# Nanobody side chains at the interface with a DUF7352 domain-containing protein

The target was a DUF7352 domain-containing protein from Emilbogenvirinae.

Target sequence: MTDNHTIWKFTILVEDEVEIAIRHGKFVRWLPHGDAVLRHQQIDGLQIDEHVIELWAVVEPHPGVVERRTVHVRGTGHPLGHVGEHIATLRDGIFVWHVFDQVPPTPRRLGSSKPDPRDVNPLASR

Starting nanobody, numbered sequentially: QVQLVESGGGLVQPGRSLRLSCAASGYISSSVVMAWYRQAPGKQRELVASIRNYDVFRYADSVKGRFTISRDNGKNTVYLQMNSLKPEDTAVYYCNVRGLNYWGQGTQVTVSS

Structure prediction before any mutation:
């Protein structure tokens, strides 16, 4: 068993590119699975429906560290571009989504974990 | 019925900063995607940035590295910090729940010498 590893969930919209802040943790790897979910919500009588993708990552909890991951989503047959490493392929009804992790070329936050203001928000990935 | 009120716009010189606020009249769960949009004269409204929870973000390519979306659910407020403003950022800025088609008056941002 590796040191302080655990699994966190991240929920993204079905969008071509999203950024995920992993707060108070070091990213290890994505699990090669995910779920596509239609989420129904109400806000003061307004109904909101959204297609989301749930992903799970192995992380090492580490107070004060923030790492960012860029995730790309592509439909079958769509231009791929620079998407990085495949995480999972998911069914969403009649759609199929292919999810990729754009591996960052340079880890700018190693050895210095002073977060910017966006990175000090509460941990909310669970 | 939740109301969203934008504020913080103004006239600023290029290279300067503004912080927009979007106050909600009722509780909005952190799992609801909040977004800033903008519309320049004669153009379609476009997504500028969106946030889910405190940790999942999307930015338009034209604003990456310059704009930061954030939220404080204790205050029912979403923010847009706009740094290094350019004349092409001139627009009316709107906040909304992603996927709703109801728009307030917005807040004007004008970047000009």
């Amino acid at each position: 068993m590796t040191d302080n590893h655990t699994i966190w969930k991240f929920t993204i919209l079905v969008e071509d590119e999203v950024e995920i802040a992993i707060r108070h943790g070091k990213f290890v790897r994505w699990l090669p699975h995910g779920d596509a979910v239609l989420r129904h919500q109400q806000i003061d009588g307004l109904q909101i429906d959204e297609h989301v993708i749930e992903l799970w990552a192995v992380v090492e909890p580490h107070p004060g560290v923030v790492e960012r991951r860029t995730v790309h989503v592509r439909g079958t047959g769509h231009p791929l571009g620079h998407v990085g490493e495949h995480i999972a392929t998911l069914r969403d009804g009649i759609f199929v989504w292919h999810v990729f992790d754009q591996v960052p070329p340079t880890p700018r936050r190693l050895g210095s974990s002073k977060p910017d203001p966006r990175d000090v928000n509460p941990l909310a990935s669970r | 019925q939740v109301q969203l009120v934008e504020s913080g716009g103004g006239l600023v010189q290029p290279g300067r900063s503004l912080r927009l606020s979007c106050a909600a009249s009722g509780y909005i769960s952190s799992s609801v995607v909040m977004a800033w949009y903008r519309q320049a004269p004669g153009k379609q409204r476009e997504l500028v940035a969106s946030i889910r929870n405190y940790d999942v973000f999307r930015y338009a390519d034209s604003v990456k590295g310059r704009f930061t979306i954030s939220r404080d659910n204790g205050k029912n407020t979403v923010y847009l910090q706009m740094n290094s403003l350019k004349p092409e950022d001139t627009a009316v800025y709107y906040c909304n729940v992603r996927g709703l088609n109801y728009w307030g008056q917005g807040t004007q941002v004008t970047v000009s010498s």

All structures and binding effects here were computed, and only experiments could confirm them.

## CDR1 and CDR2 around target Leu13

R52F was predicted to make the binder far more potent than the starting design. Binder Arg52 had rested on target Thr11, close to the like-charged Arg39. In a shifted pose, Phe52 packed against both, as well as Ile12 and Leu13. The swap probably replaced repulsion with a fit to a largely nonpolar patch, and this candidate became the current lead.

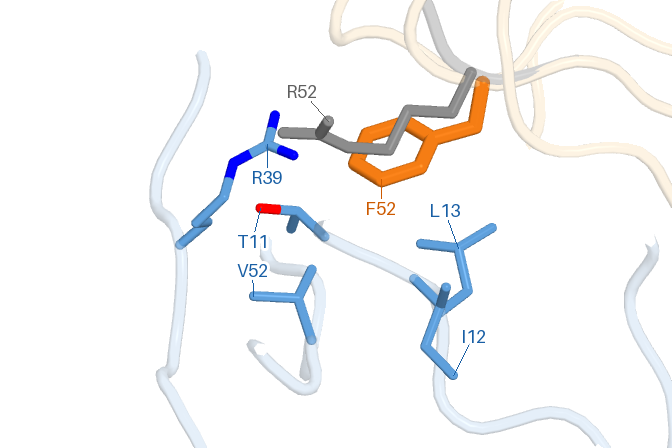
R52F beside target Thr11, Ile12, Leu13, Arg39 and Val52, with the old side chain gray, the new one orange and target residues blue. Here and below, any dashes link polar atoms that lie close in one sampled model; the description keeps to bonds found in a majority of the models.

For V32I+R58K, expected binding was stronger than the current lead's. In CDR1, Val32 had only grazed target Gln41, whereas the longer Ile32 packed against Gln41 and Ile48. In CDR2, Lys58 kept the salt bridge to target Asp16 but lost arginine's hydrogen bond to the Glu17 backbone. Binder Ser31 and Phe52 also lost contact with target Arg39. The added packing may have outweighed these losses, though neither swap was isolated. Both were carried forward.

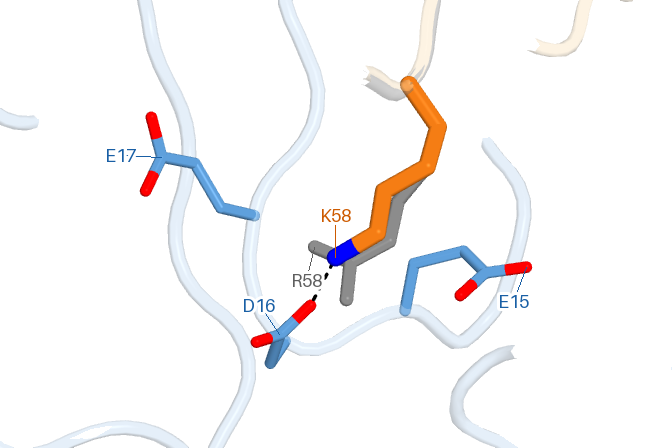
R58K near target Glu15, Asp16 and Glu17, with the old binder laid onto the new pose.

V33A, compared with the current lead, came out equivalent in predicted binding. Binder Val33 had packed against target Leu13 and Glu50, which alanine scarcely reached, and binder Arg98 lost its salt bridge to Glu50. These contacts apparently contributed little. Valine was retained.

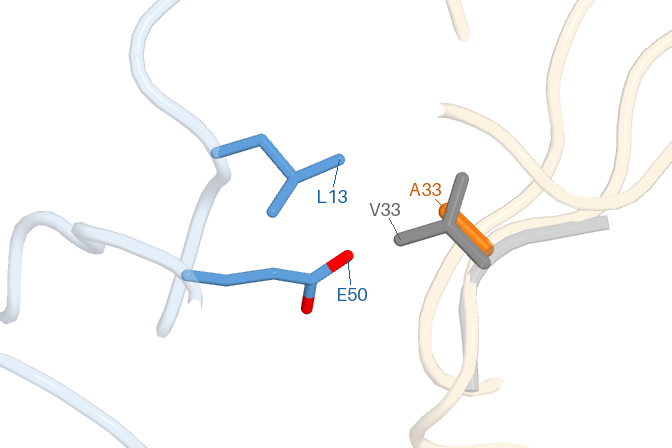
V33A beside target Leu13 and Glu50.

F52R rendered the binder far less potent in the prediction. Phe52 had covered target Thr11, Ile12, Leu13 and Val52. The restored arginine packed only on Thr11 and again lay near Arg39, and the pose shifted. This reversal supported the interpretation of the first candidate.

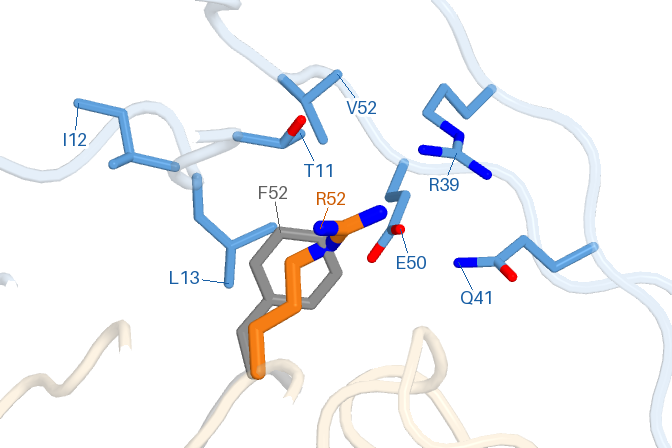
F52R among target Thr11, Ile12, Leu13, Arg39, Gln41, Glu50 and Val52.

## The CDR2 strand and CDR3

For F57H+L100I, expected binding was weaker than the current lead's. Binder His57 kept the backbone pairing with target Glu19 and added a hydrogen bond to it, but gave up phenylalanine's packing on Glu19 and Ala21. In CDR3, Ile100 touched target Leu46 but not Ile48, whereas leucine had reached both. Either loss could have contributed.

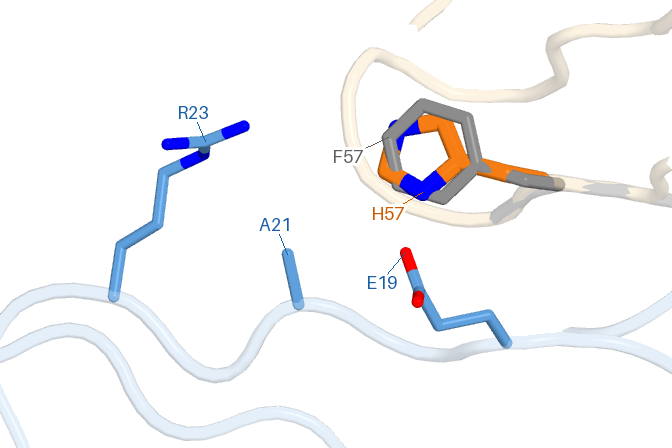
F57H beside target Glu19, Ala21 and Arg23.

F52Y+K58R+L100F compared unfavorably with the current lead in predicted binding. Binder Tyr52 hydrogen-bonded to target Arg39 but no longer packed on Ile12. Arg58 kept the bridge to target Asp16 and added packing on Glu15, while Phe100 added target Ile43 to its contacts. The contacts, mostly gains, did not clearly explain the decline.

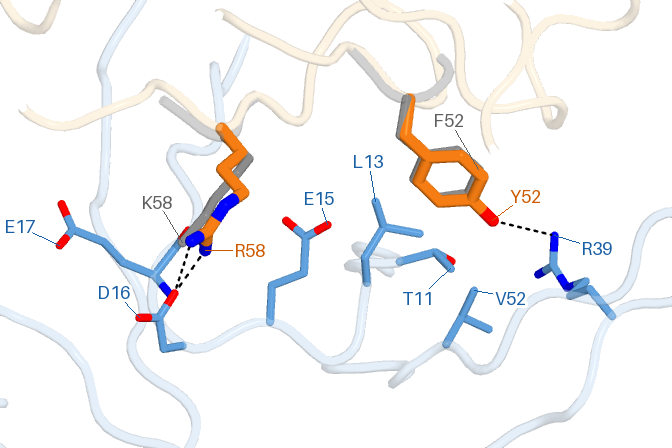
F52Y+K58R with target Thr11, Leu13, Glu15, Asp16, Glu17, Arg39 and Val52.

F52W+F57Y+R98M was predicted to leave the binder far less potent. The swaps enlarged both CDR2 rings and removed the CDR3 charge that had paired with target Glu15 and Glu50. No reliable binding arrangement emerged, so the new contacts were unknown and no single swap could be blamed.

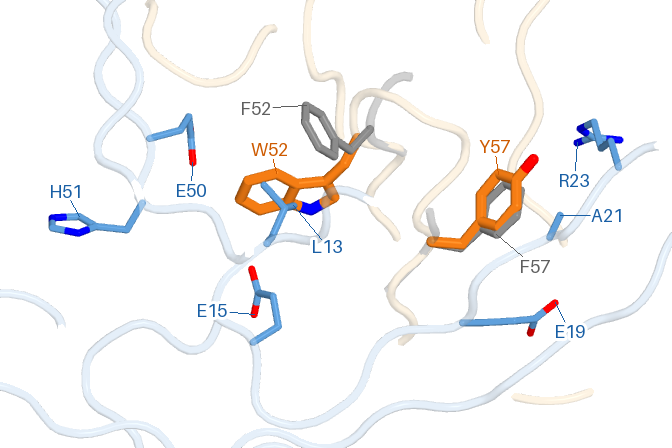
F52W+F57Y laid onto the earlier design's pose, near target Leu13, Glu15, Glu19, Ala21, Arg23, Glu50 and His51.

For F52R+F57L, expected binding was far weaker than the current lead's, and the binder's placement was uncertain. The rings that had covered the target's Thr11–Leu13 stretch and its Glu19 and Ala21 were both gone. Arg52 alone had already caused a large predicted loss, so the effect of Leu57 could not be judged.

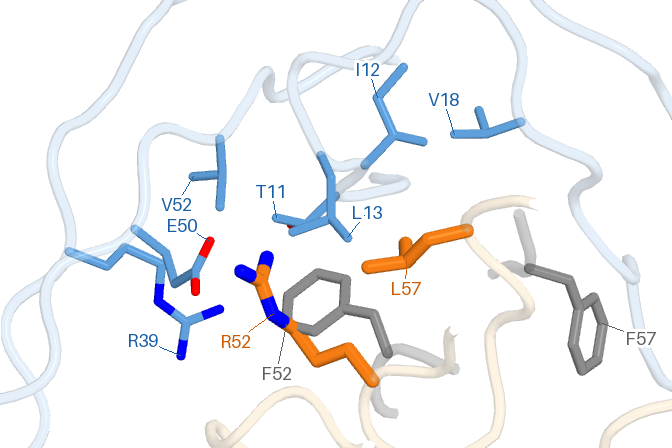
F52R+F57L laid onto the earlier design's pose, near target Thr11, Ile12, Leu13, Val18, Arg39, Glu50 and Val52.

R98Q fell below the current lead in predicted binding. Binder Arg98 had formed salt bridges with target Glu15 and Glu50, whereas neutral glutamine made no lasting contact. Positive charge therefore appeared useful between these acids, in contrast to position 52 beside target Arg39.

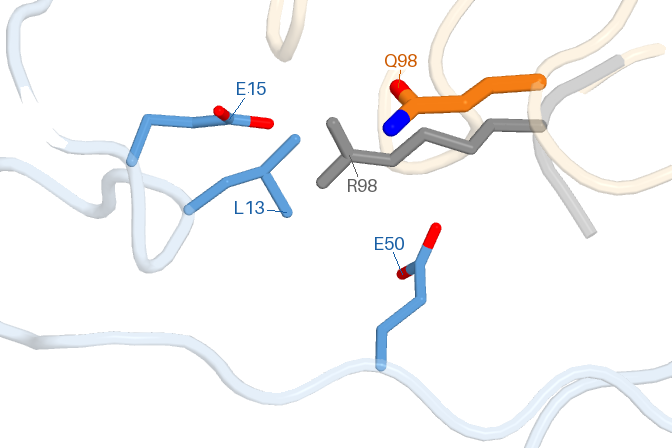
R98Q near target Leu13, Glu15 and Glu50.

L100M made the binder neither more nor less potent in the prediction. Methionine kept leucine's contact with target Leu46 and traded Ile48 for Ile43, plausibly an even exchange of nonpolar surface. The current lead was unchanged.

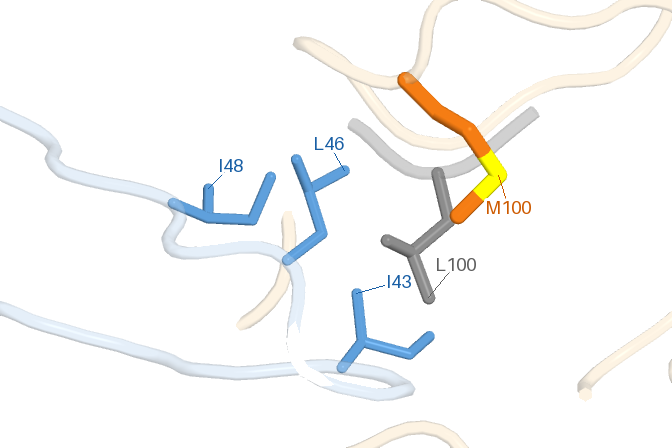
L100M beside target Ile43, Leu46 and Ile48.

## CDR2 packing and neighboring CDR1

For F52I+V56L, expected binding was far weaker than the current lead's. Binder Phe52 and Val56 had both packed on target Ile12, with Val56 also touching Val18. Both replacements were hydrophobic, yet the complex could not be modelled with confidence. Shape may thus have mattered as well as nonpolar character, although the swaps were not separated.

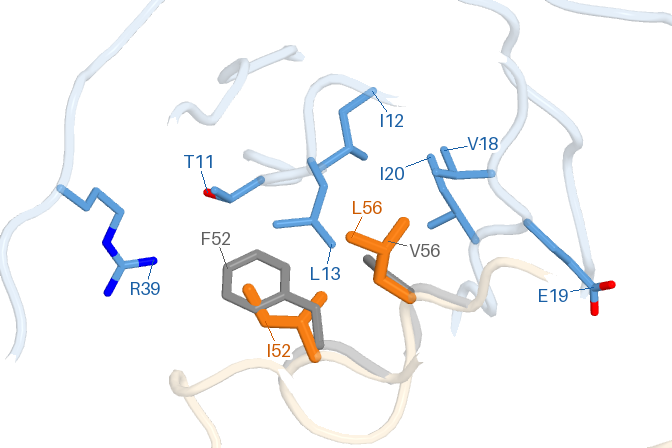
V56L+F52I laid onto the earlier design's pose, near target Thr11, Ile12, Leu13, Val18, Glu19, Ile20 and Arg39.

F52R+K58R ranked far below the current lead in predicted binding and gave no dependable pose. Binder Arg58 had bridged to target Asp16 in earlier designs, just as lysine did, so exchanging Phe52's packing for a charge was the likelier cause.

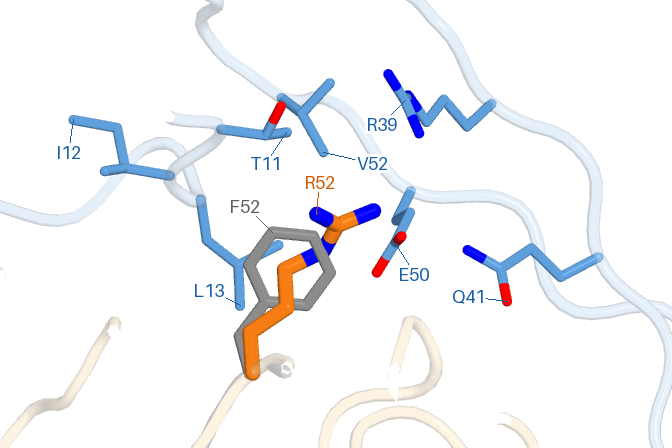
F52R with target Thr11, Ile12, Leu13, Arg39, Gln41, Glu50 and Val52.

F57H alone was predicted to make the binder less potent. The pose shifted, and histidine again kept the backbone pairing and hydrogen-bonded to target Glu19 while losing the packing on Glu19 and Ala21. The polar contact apparently did not compensate, and this swap could have accounted for the earlier F57H+L100I result.

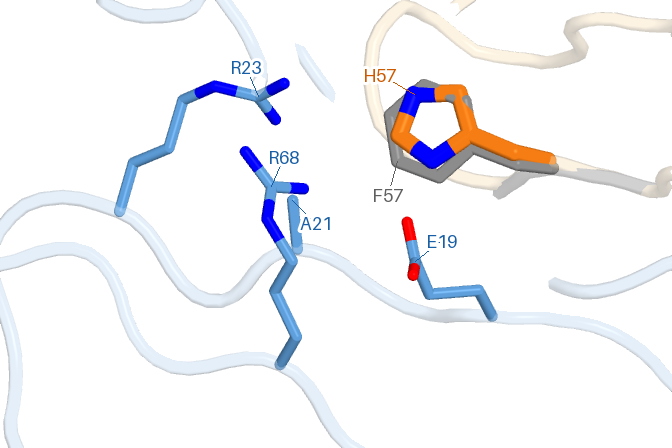
F57H near target Glu19, Ala21, Arg23 and Arg68, with the old binder laid onto the new pose.

For I28Y+V33Y, expected binding was weaker than the current lead's. In CDR1, Ile28 had packed on target Ile43, but Tyr28 found no consistent partner. Tyr33 kept contact with target Leu13 and lost Glu50. The pose moved, and binder Val2 and Ile32 lost packing too, suggesting that one or both rings fitted poorly.

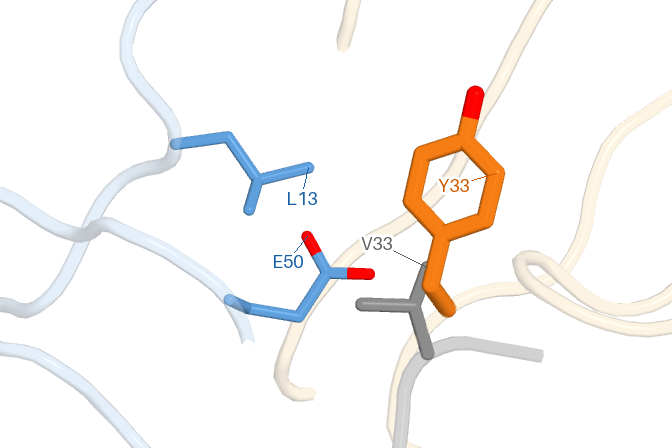
V33Y beside target Leu13 and Glu50.

V33Y+F52M+L100I came out far behind the current lead in predicted binding. Binder Met52 retained only target Thr11 from phenylalanine's patch. Tyr33 and Arg98 both lost contact with target Glu50, while Ile100 preserved the packing on Leu46 and Ile48. The reduced coverage at position 52 was a plausible cause, though it was not isolated.

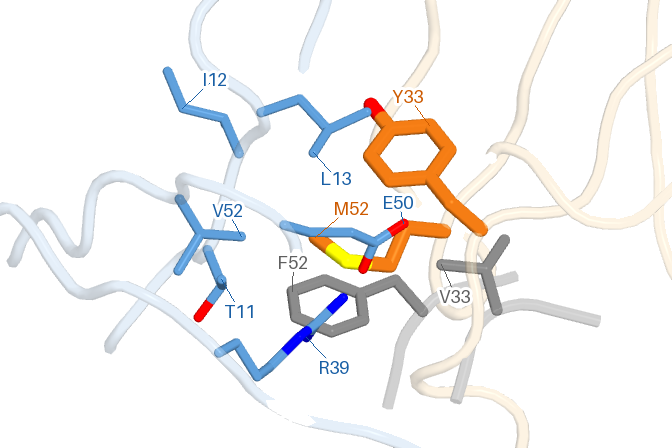
F52M+V33Y with target Thr11, Ile12, Leu13, Arg39, Glu50 and Val52.

V56F rendered the binder far less potent in the prediction. Valine had sat against target Ile12 and Val18. Phenylalanine touched Phe10, Thr11, Ile12 and Ile20 but left Val18, and binder Ser31 lost its hydrogen bond to target Gln41. Despite its wider reach, the ring was probably too bulky for this site.

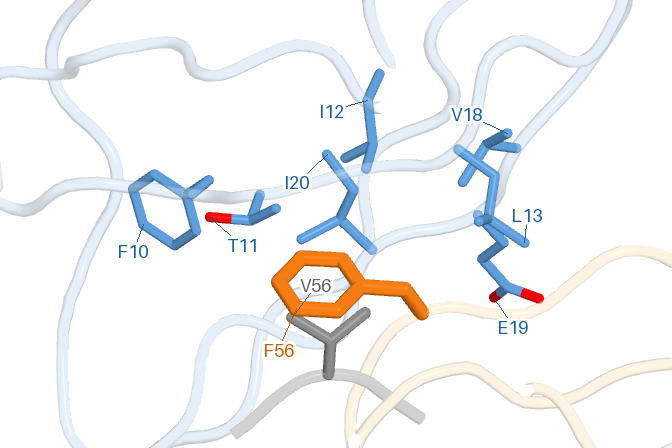
V56F among target Phe10, Thr11, Ile12, Leu13, Val18, Glu19 and Ile20.

## The surfaces at target Phe10 and Ile43

For M34L+D55Y+L100R, expected binding was stronger than the current lead's. Binder Tyr55 kept aspartate's packing and backbone pairing with target Ala21, and added packing on Phe10 and a hydrogen bond to the Thr11 backbone. Binder Asn53 also gained a bond to that backbone. Neither residue at position 34 made steady target contact, and Arg100 kept target Leu46 but lost Ile48. Tyr55 offered the most plausible explanation, but was never tried alone. All three swaps were carried forward.

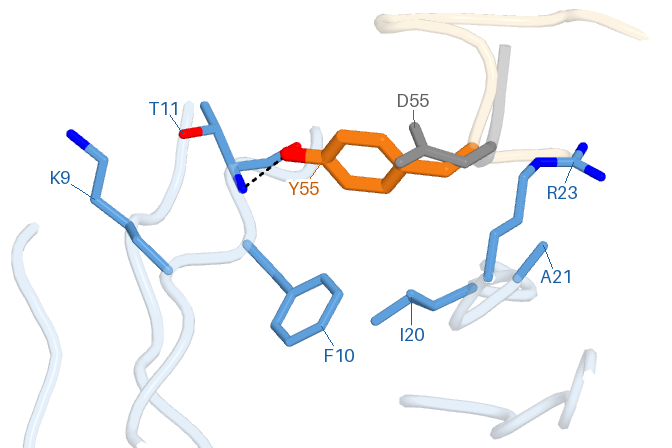
D55Y with target Lys9, Phe10, Thr11, Ile20, Ala21 and Arg23.

I28V matched the current lead in predicted binding. The shorter CDR1 side chain still packed on target Ile43, so the extra carbon seemed dispensable. Binder Lys58 gained a salt bridge to target Glu15 without evident benefit, and Ile28 was retained.

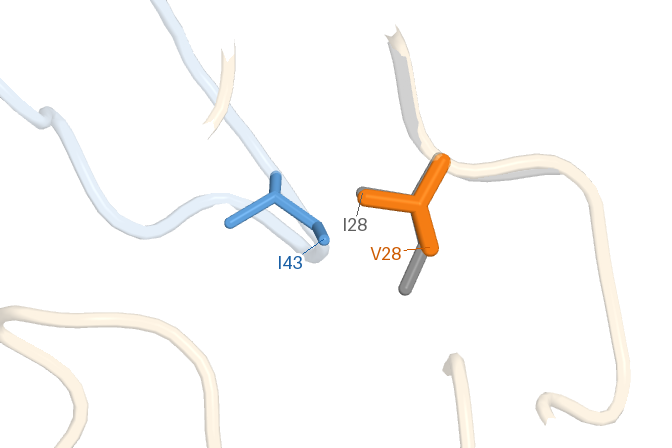
I28V beside target Ile43.

## Interface preferences

The best design carried V32I+M34L+R52F+D55Y+R58K+L100R. It had a confidently modelled interface and was predicted to bind far better than the starting nanobody.

Final sequence: QVQLVESGGGLVQPGRSLRLSCAASGYISSSIVLAWYRQAPGKQRELVASIFNYYVFKYADSVKGRFTISRDNGKNTVYLQMNSLKPEDTAVYYCNVRGRNYWGQGTQVTVSS

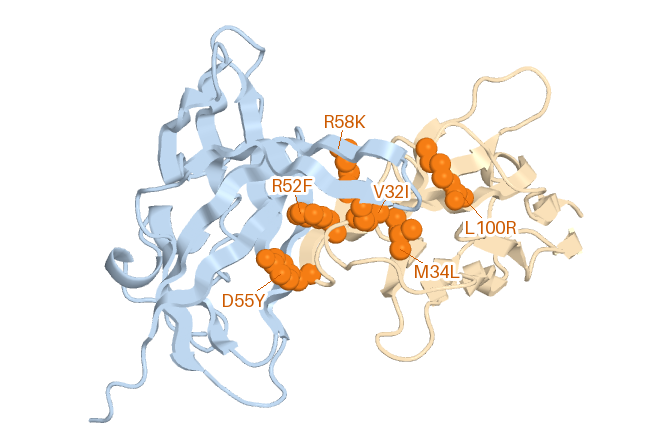
The whole final complex, with the target pale blue, the binder pale orange and side chains that differ from the start as orange spheres.

The predictions favored an interface centered on CDR2, with the backbones of binder residues 55 and 57 paired to target Ala21 and Glu19. The clearest preference was for Phe52 over target Thr11, Ile12, Leu13 and Val52. Compact Val56 suited target Ile12 and Val18, and Phe57 suited Glu19 and Ala21. Tyr55, reaching target Phe10, and Ile32, reaching Gln41 and Ile48, appeared helpful but were introduced only alongside other swaps.

Positive charge was favored at binder position 98, facing target Glu15 and Glu50, and either lysine or arginine at 58 paired with target Asp16. Binder positions 28 and 33 accepted smaller aliphatic side chains, and position 100 accepted methionine as readily as leucine, with arginine present in the best design.

The predictions argued against arginine at binder position 52, a bulky ring at 56, histidine at 57 and neutral glutamine at 98. Other replacements of Phe52, and tyrosines at 28 and 33, occurred only in combinations that fared worse, making them less certain liabilities.